# Helix against helix: a minibinder for a Rickettsia toxin

The binder covers a mostly helical surface on a Rickettsia type II toxin-antitoxin system toxin of the RelE/ParE family. Aromatic, aliphatic and acidic side chains line this surface, and the 68-residue minibinder lays two helices across it.

Target sequence: MIYITKWIIKFINNAAEKEVQKLTYDLQADFLHLCELLIEFSPHNVGMPHTRNIEDKLWELRLHGKDNIARSIYYLAMDKKIVILHTFIKKTEKTLKTAILIAKTRLKKGFNEKL

Starting binder: MSERRREQITMVEALISAILSDASDFIEYRIGDRSWEELSEINKGMIEFFVRRLRKYLRILDDLLASQ

This is the structural model for those sequences.
């Protein structure tokens, strides 16, 4: 008899959720499919080309659509929670650096509200 | 065909396309020219997952297109 705790996907806030909702259908579909992959295999087992570690528990989900590339930055929290922090269309490496700052700011705010 | 059913078909088609694209990228990046016997259990599992998800959504698409 084995109890298996699955990973769950959560959005840090409504803004992060709306960022996904504003994606084109192809990017939304890729987001949904890759989230299922993360849940099925646990985040640490997925890896490239679909996910990449940014630092510590901060990761990027690598989304590809017909005309655009997107990234979804997520955090691996305690209790097997995958927390989606920020999703954006990737145009340049400067875009990624700015997005990481946004994601970290949202994470810090979410952590303080749980204190 | 209703707009709701048309939207469902569009989303299922997008999911099938996304799974195919991700499987192709996975094969190119993680598998390369290796044979099935050379693959790790994790890599075998991910391929099997892609196949399982494709089968699911193709069945859903068939049901949406059929009048059964």

Every structure here, and every gain or loss in binding, is a computed estimate rather than a measurement. Each step changes several binder residues in the reference, the best design so far, so an outcome belongs to the whole group.

## The aromatic side chains

In step 1, with phenylalanine in place of both Met11 and Met46 and valine in place of Ile19, the target is predicted to find the binder a tighter partner. Met11 lies against the target's Tyr25, while Phe11 also reaches its Gln28 and Ala29. Val19 stays on the target's His33 and Phe46 on its Leu37 and Phe41. Broad, rigid rings may cover these patches better than flexible methionines. Although the binder's Arg30 loses a backbone hydrogen bond to the target's Met48, this design becomes the reference.

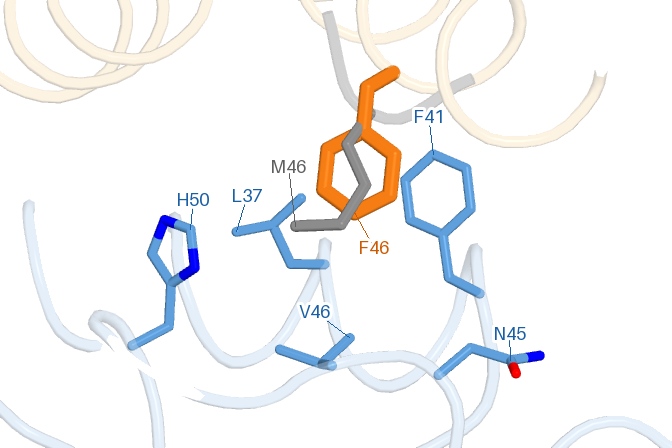
Phenylalanine (orange) in place of Met46 (gray), near the target's Leu37 and Phe41 (blue). Throughout, dashed lines are the polar contacts of just the one model drawn; only those that persist from model to model count as bonds in the text.

Step 2 puts valine in place of Ile42, arginine in place of Phe49, tryptophan in place of Phe50 and methionine in place of Arg52. The modelled hold is far looser, and no reliable complex emerges. In the reference, Phe49 spans the target's Glu36, Leu37, Glu40 and Phe41, and Arg52 forms a salt bridge with that Glu40. Losing both could be costly.

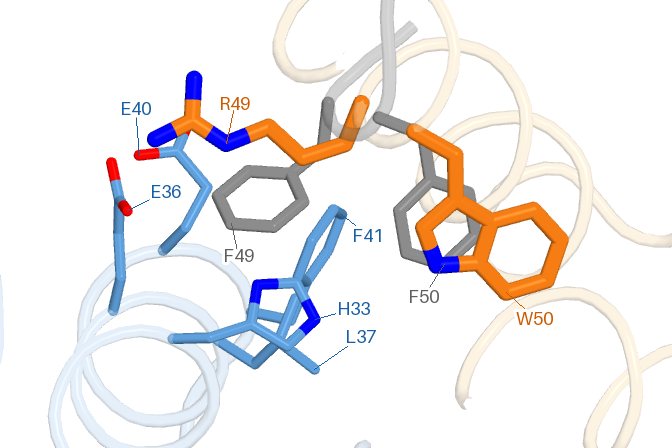
Arginine and tryptophan in place of Phe49 and Phe50, with the target's His33, Leu37 and Phe41.

Introduced in step 3, tyrosine in place of Val19, threonine of Phe49, valine of Phe50 and aspartate of Tyr57 are a large predicted setback. The binder's placement is uncertain, but aspartate would bring a negative charge to where Tyr57 hydrogen-bonds with the target's acidic Glu36.

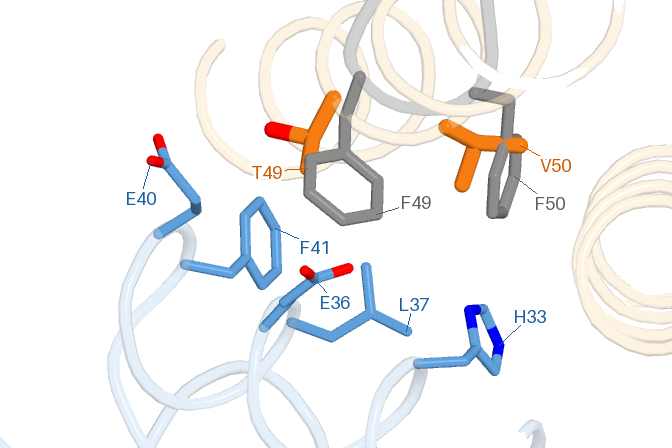
Threonine and valine in place of Phe49 and Phe50, with the target's His33, Leu37 and Phe41.

## The first helix and its neighbours

Step 4, with tyrosine in place of Glu7, isoleucine of Leu15 and leucine of Phe50, is computed to be strongly affinity-reducing. Ile15 keeps the contacts with the target's Ala29 and Leu32, and Tyr7 finds no lasting partner. Leu50 only grazes the target's His33, and the binder's Phe11 leaves the target's Tyr25, suggesting poorer coverage of both rings.

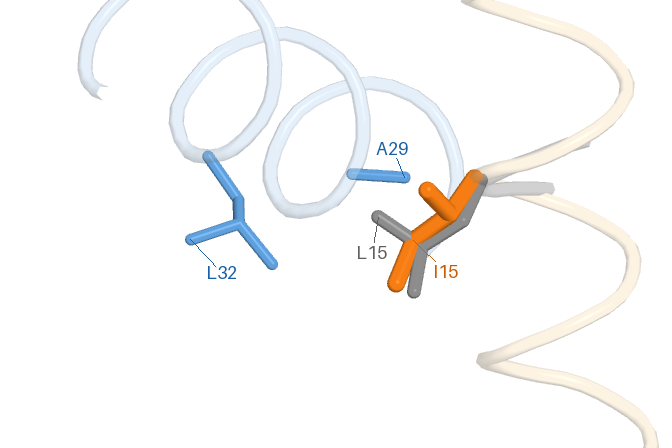
Isoleucine in place of Leu15, beside the target's Ala29 and Leu32.

Step 5 checks valine in place of Glu7, tyrosine of Ala18, glutamine of Ile42 and asparagine of Arg53; in silico, it looks like a major downgrade. Tyr18 gains backbone hydrogen bonds to the target's Asp26 and His64, and Val7 meets its Tyr25, but the binder's Thr10 and Phe11 lose that ring. Asn53 only hydrogen-bonds to the target's Glu36, whose salt bridge passes to the binder's Lys56. New contacts need not add up to a better fit.

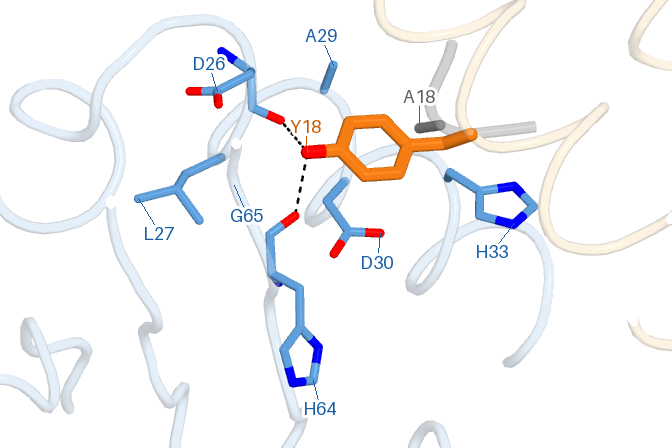
Tyrosine in place of Ala18, among the target's Asp26, Asp30 and His64.

Given valine in place of Glu7, leucine of both Phe11 and Ala18, and methionine of Phe50 in step 6, the binder is expected to be a much looser partner. It finds no dependable position. Removing the rings that meet the target's Tyr25 and His33 may contribute.

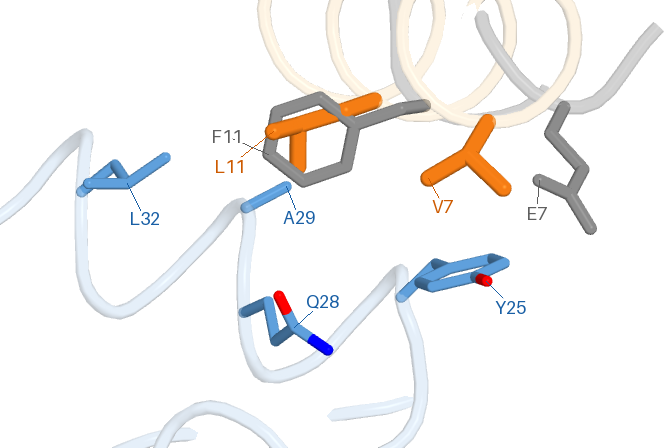
Leucine and valine in place of Phe11 and Glu7, near the target's Tyr25 and Gln28.

Step 7 brings tyrosine in place of Glu7, serine of Thr10, serine of Val19 and isoleucine of Phe49. The predicted grip is far weaker. Ser10 still meets the target's Tyr25, but Ser19 hardly reaches its His33, and Ile49 gives up its Glu36 and Leu37. The smaller side chains seem to leave the centre underfilled.

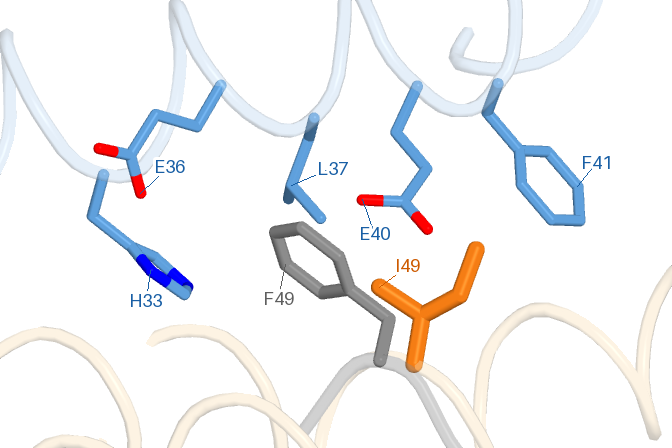
Isoleucine in place of Phe49, facing the target's Leu37, Glu40 and Phe41.

In step 8, methionine in place of Glu7, glutamine of Leu15, leucine of Ile42 and proline of Gly45 are a predicted setback. Polar Gln15 loses the target's greasy Leu32, and the binder's Asp22 loses its hydrogen bonds to the target's His33 and His50. Pro45 touches the target's Phe41, though proline tends to disturb helices.

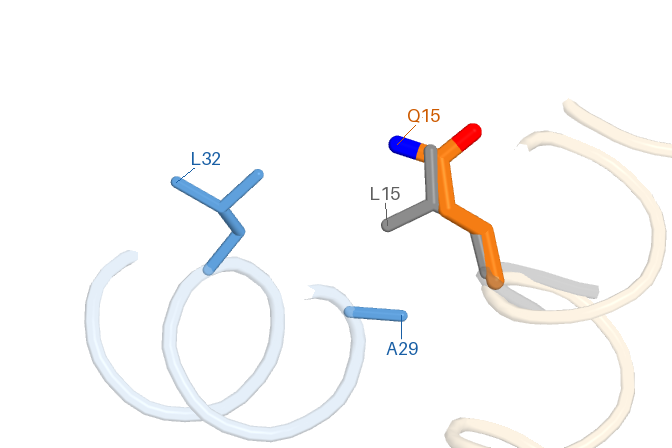
Glutamine in place of Leu15, by the target's Ala29 and Leu32.

The step 9 mutant, with leucine in place of Phe11, tryptophan of Phe50, lysine of Arg52 and histidine of Arg53, is classed computationally as sharply affinity-reducing. Leu11 drops the target's Gln28, and Trp50, despite its size, only brushes its His33. Lys52 keeps its salt bridge, but the target's Glu36 loses both its bridge to binder position 53 and its hydrogen bond from Tyr57.

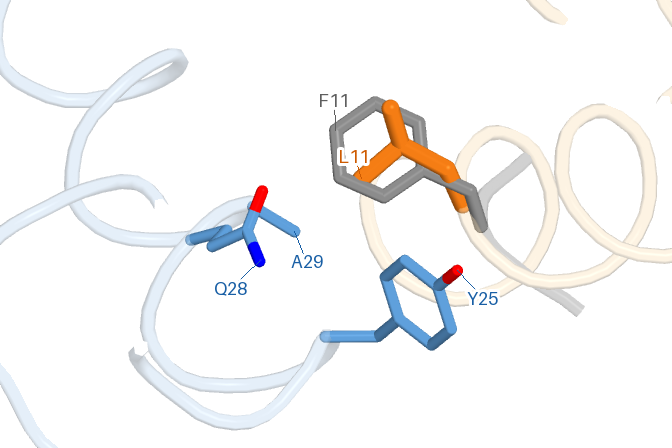
Leucine in place of Phe11, near the target's Tyr25, Gln28 and Ala29.

## Around the target's Leu37 and Phe41

Modelled in step 10, leucine in place of Ala14, glutamine of Phe46 and tryptophan of Phe49 look like a steep downgrade. Trp49 adds the target's His33 to the old contacts, while Gln46 trades its Leu37 for a backbone hydrogen bond to its Asn45. Leu14 settles on the target's Tyr25 as the binder's Thr10 and Phe11 lose it, perhaps through crowding.

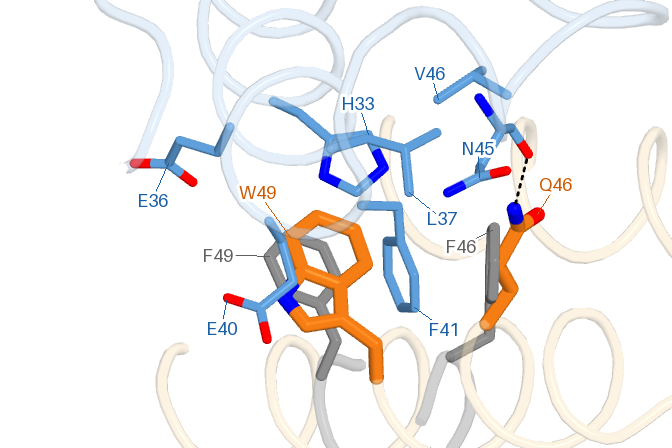
Tryptophan and glutamine in place of Phe49 and Phe46, with the target's Leu37, Phe41 and Asn45.

With methionine in place of Leu15, phenylalanine of Ile42, leucine of Phe46 and methionine of Arg52, step 11 should, by prediction, give the target a looser partner. Met15 extends to the target's His33, and Phe42 reaches its Phe41 and Asn45. Those gains apparently fail to offset Leu46 losing the target's Leu37 and uncharged Met52 abandoning its Glu40.

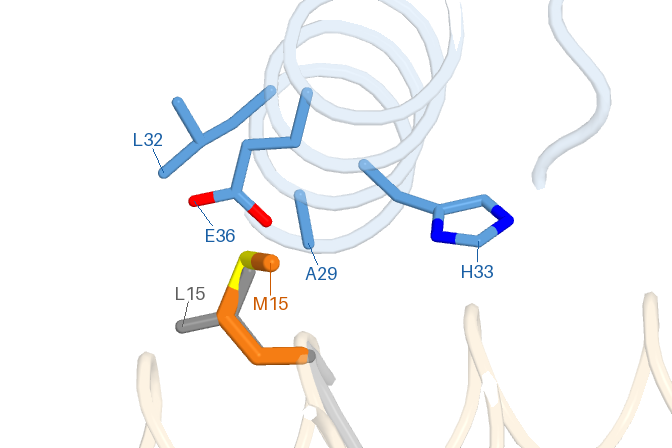
Methionine in place of Leu15, near the target's Ala29, Leu32 and His33.

Step 12 has lysine in place of Ile42, leucine of Phe46, glutamine of Phe49 and asparagine of Arg52. The computed hold slackens greatly, with no trustworthy arrangement to inspect. Both rings over the target's Leu37 and Phe41 are gone, along with the charge facing its Glu40.

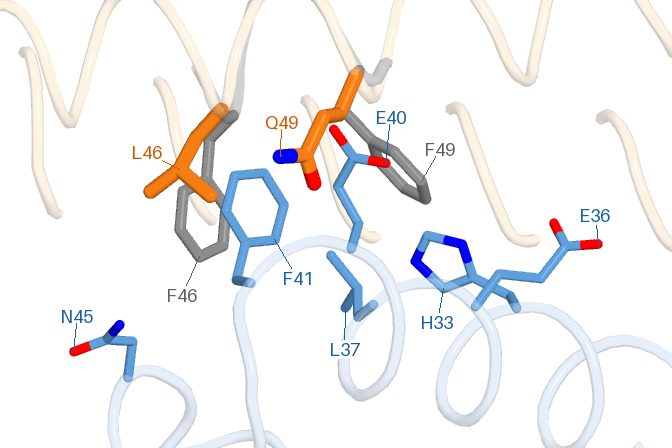
Glutamine and leucine in place of Phe49 and Phe46, overlaid on the reference pose by the target's Leu37 and Phe41.

## The target's histidines and glutamates

Introduced in step 13, alanine in place of Asp22, tyrosine of Ile42, tryptophan of Phe46 and valine of Tyr57 are a severe predicted setback. The docking is unresolved, but Ala22 and Val57 lack the side-chain groups that hydrogen-bond to the target's His33, His50 and Glu36.

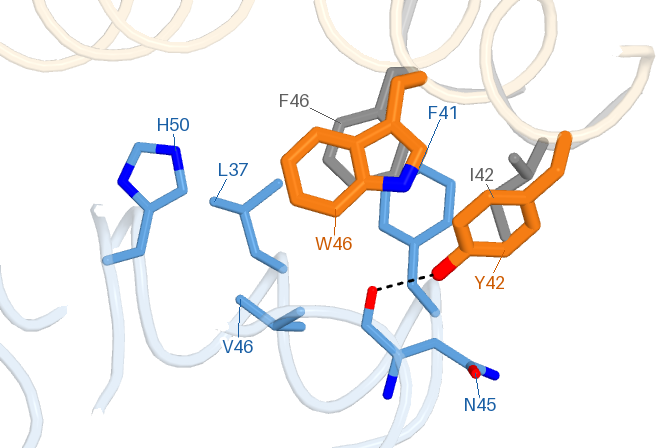
Tryptophan and tyrosine in place of Phe46 and Ile42, near the target's Leu37, Phe41 and Asn45.

Step 14, with isoleucine in place of Leu15, glycine of Asp22, valine of Ile42 and phenylalanine of Tyr57, is predicted to cut affinity heavily. Gly22 bonds to the target's His50 through its backbone but loses its His33, and Ile15 slips off its Leu32. Phe57, lacking a hydroxyl, leaves the target's Glu36, and the binder's Arg53 salt bridge goes too. These polar links probably help position the helices.

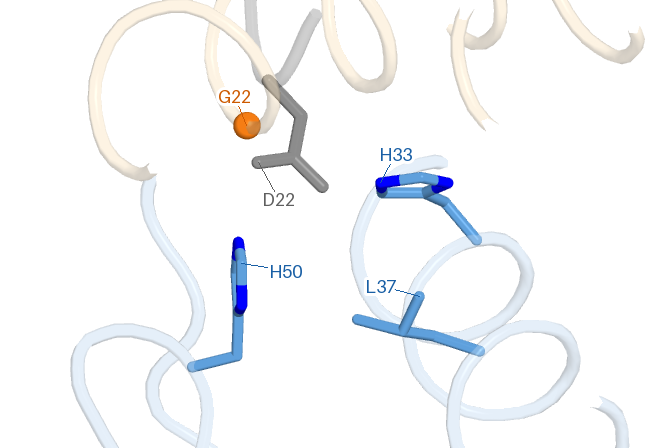
Glycine in place of Asp22, near the target's His33 and His50.

## Across the central patch

Step 15 tests alanine in place of Leu15, leucine of Val19, lysine of Ile42 and tryptophan of Phe49; the calculation suggests a major downgrade. Without a credible complex the cause is unclear, though alanine is probably too short to cover the target's Ala29 and Leu32.

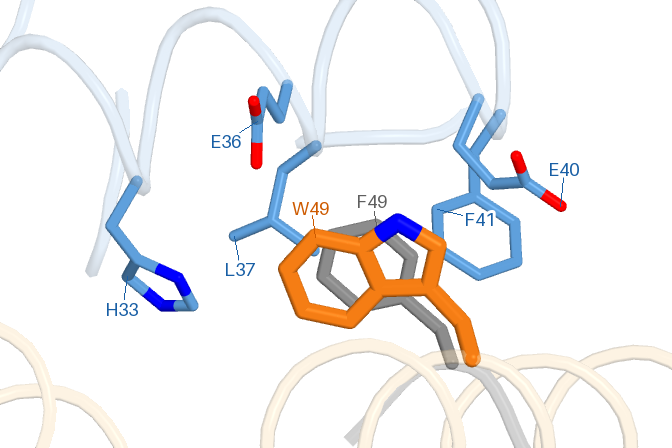
Tryptophan in place of Phe49, superposed on the reference pose by the target's Leu37 and Phe41.

If the binder takes serine in place of Ala14, phenylalanine of Val19, glutamine of Phe46 and phenylalanine of Arg52, as in step 16, the target is expected to find it a far looser partner. No convincing fit appears. Polar Gln46 may suit the target's Leu37 poorly, and Phe52 cannot pair with its Glu40.

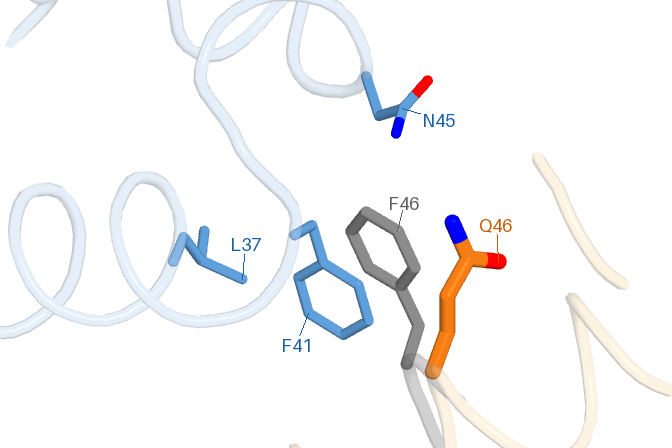
Glutamine in place of Phe46, set on the reference pose near the target's Leu37 and Phe41.

Step 17 puts serine in place of Phe11, aspartate of Leu15, tyrosine of Phe49 and threonine of Tyr57. The predicted hold is much looser, and the pose indeterminate. Stripping hydrophobic side chains from the first helix could explain this, so Tyr49 cannot be judged alone.

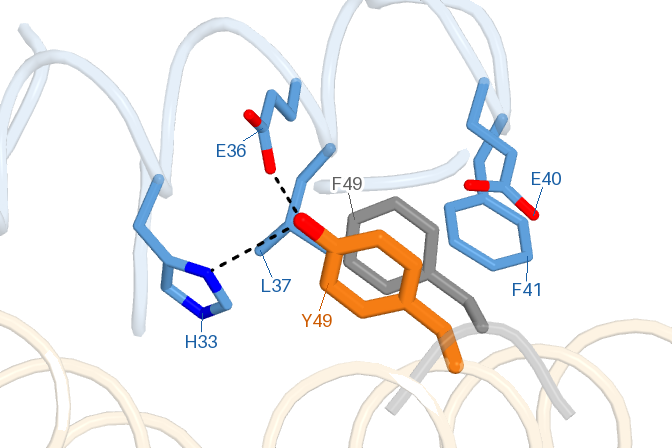
Tyrosine in place of Phe49, with the target's Glu36, Leu37, Glu40 and Phe41.

Introduced in step 18, glutamate in place of Arg4, leucine of Ile42, tyrosine of Phe50 and lysine of Arg53 are a predicted improvement. Leu42 reaches the target's Asn45, whereas Ile42 has no stable contact. Tyr50 keeps a ring on the target's His33, Lys53 keeps the salt bridge to its Glu36, and Glu4 stays clear of the interface. The contacts do not single out a cause, and Leu42 also appears in the less favorable step 8. This design becomes the reference.

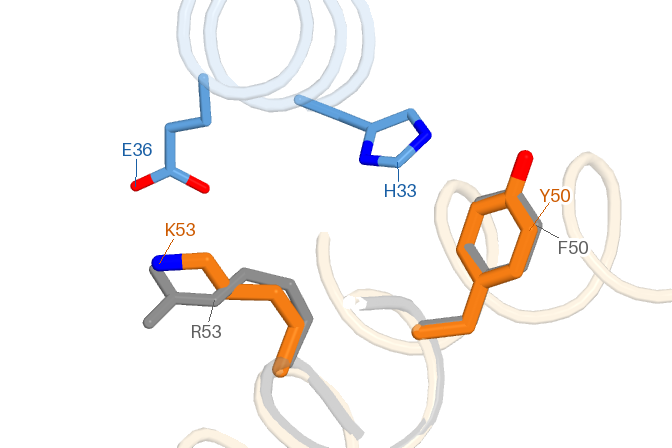
Tyrosine and lysine in place of Phe50 and Arg53, beside the target's His33 and Glu36.

Step 19, with glycine in place of Ala18, alanine of Leu42, methionine of Phe49 and leucine of Tyr57, is computed to be strongly affinity-reducing. The binder cannot be placed with confidence. It has surrendered the ring over the target's Leu37 and the Tyr57 hydroxyl facing its Glu36.

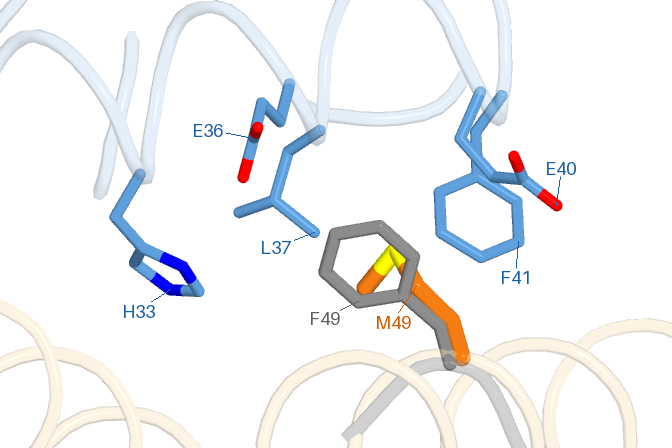
Methionine in place of Phe49, mapped onto the reference pose near the target's Leu37 and Phe41.

## The whole interface

The best design is that of step 18, which also carries the step 1 changes. It is predicted to bind better than the starting binder, with a confidently modelled interface.

Final binder: MSEERREQITFVEALISAVLSDASDFIEYRIGDRSWEELSELNKGFIEFYVRKLRKYLRILDDLLASQ

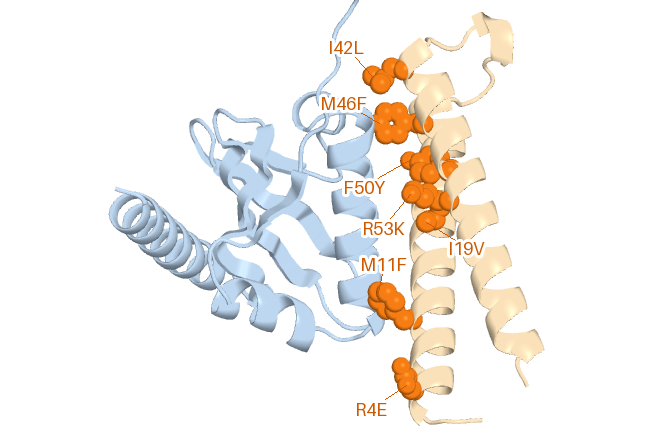
The final complex, with the target pale blue, the binder pale orange and side chains that differ from the start as orange spheres.

On the binder's first helix, the predictions favor Thr10 and aromatic Phe11 against the target's Tyr25, Leu15 over its Ala29 and Leu32, and compact Val19 at its His33. Asp22 supplies hydrogen bonds to the target's His33 and His50.

On the second helix, they favor Phe46 and Phe49 over the target's Leu37 and Phe41, tyrosine or phenylalanine at position 50 against its His33, and Leu42 beside its Asn45. The target's glutamates call for positive charges, with Arg52 facing Glu40 and lysine or arginine at 53 facing Glu36, which also accepts a hydrogen bond from Tyr57.

The predictions argue against replacing Phe49 or Tyr57, making the binder's hydrophobic contacts polar, removing its charged partners, or adding bulk at Ala14 and Ala18. Because changes always come in groups, these preferences are inferred from recurring patterns, with no single change tested alone.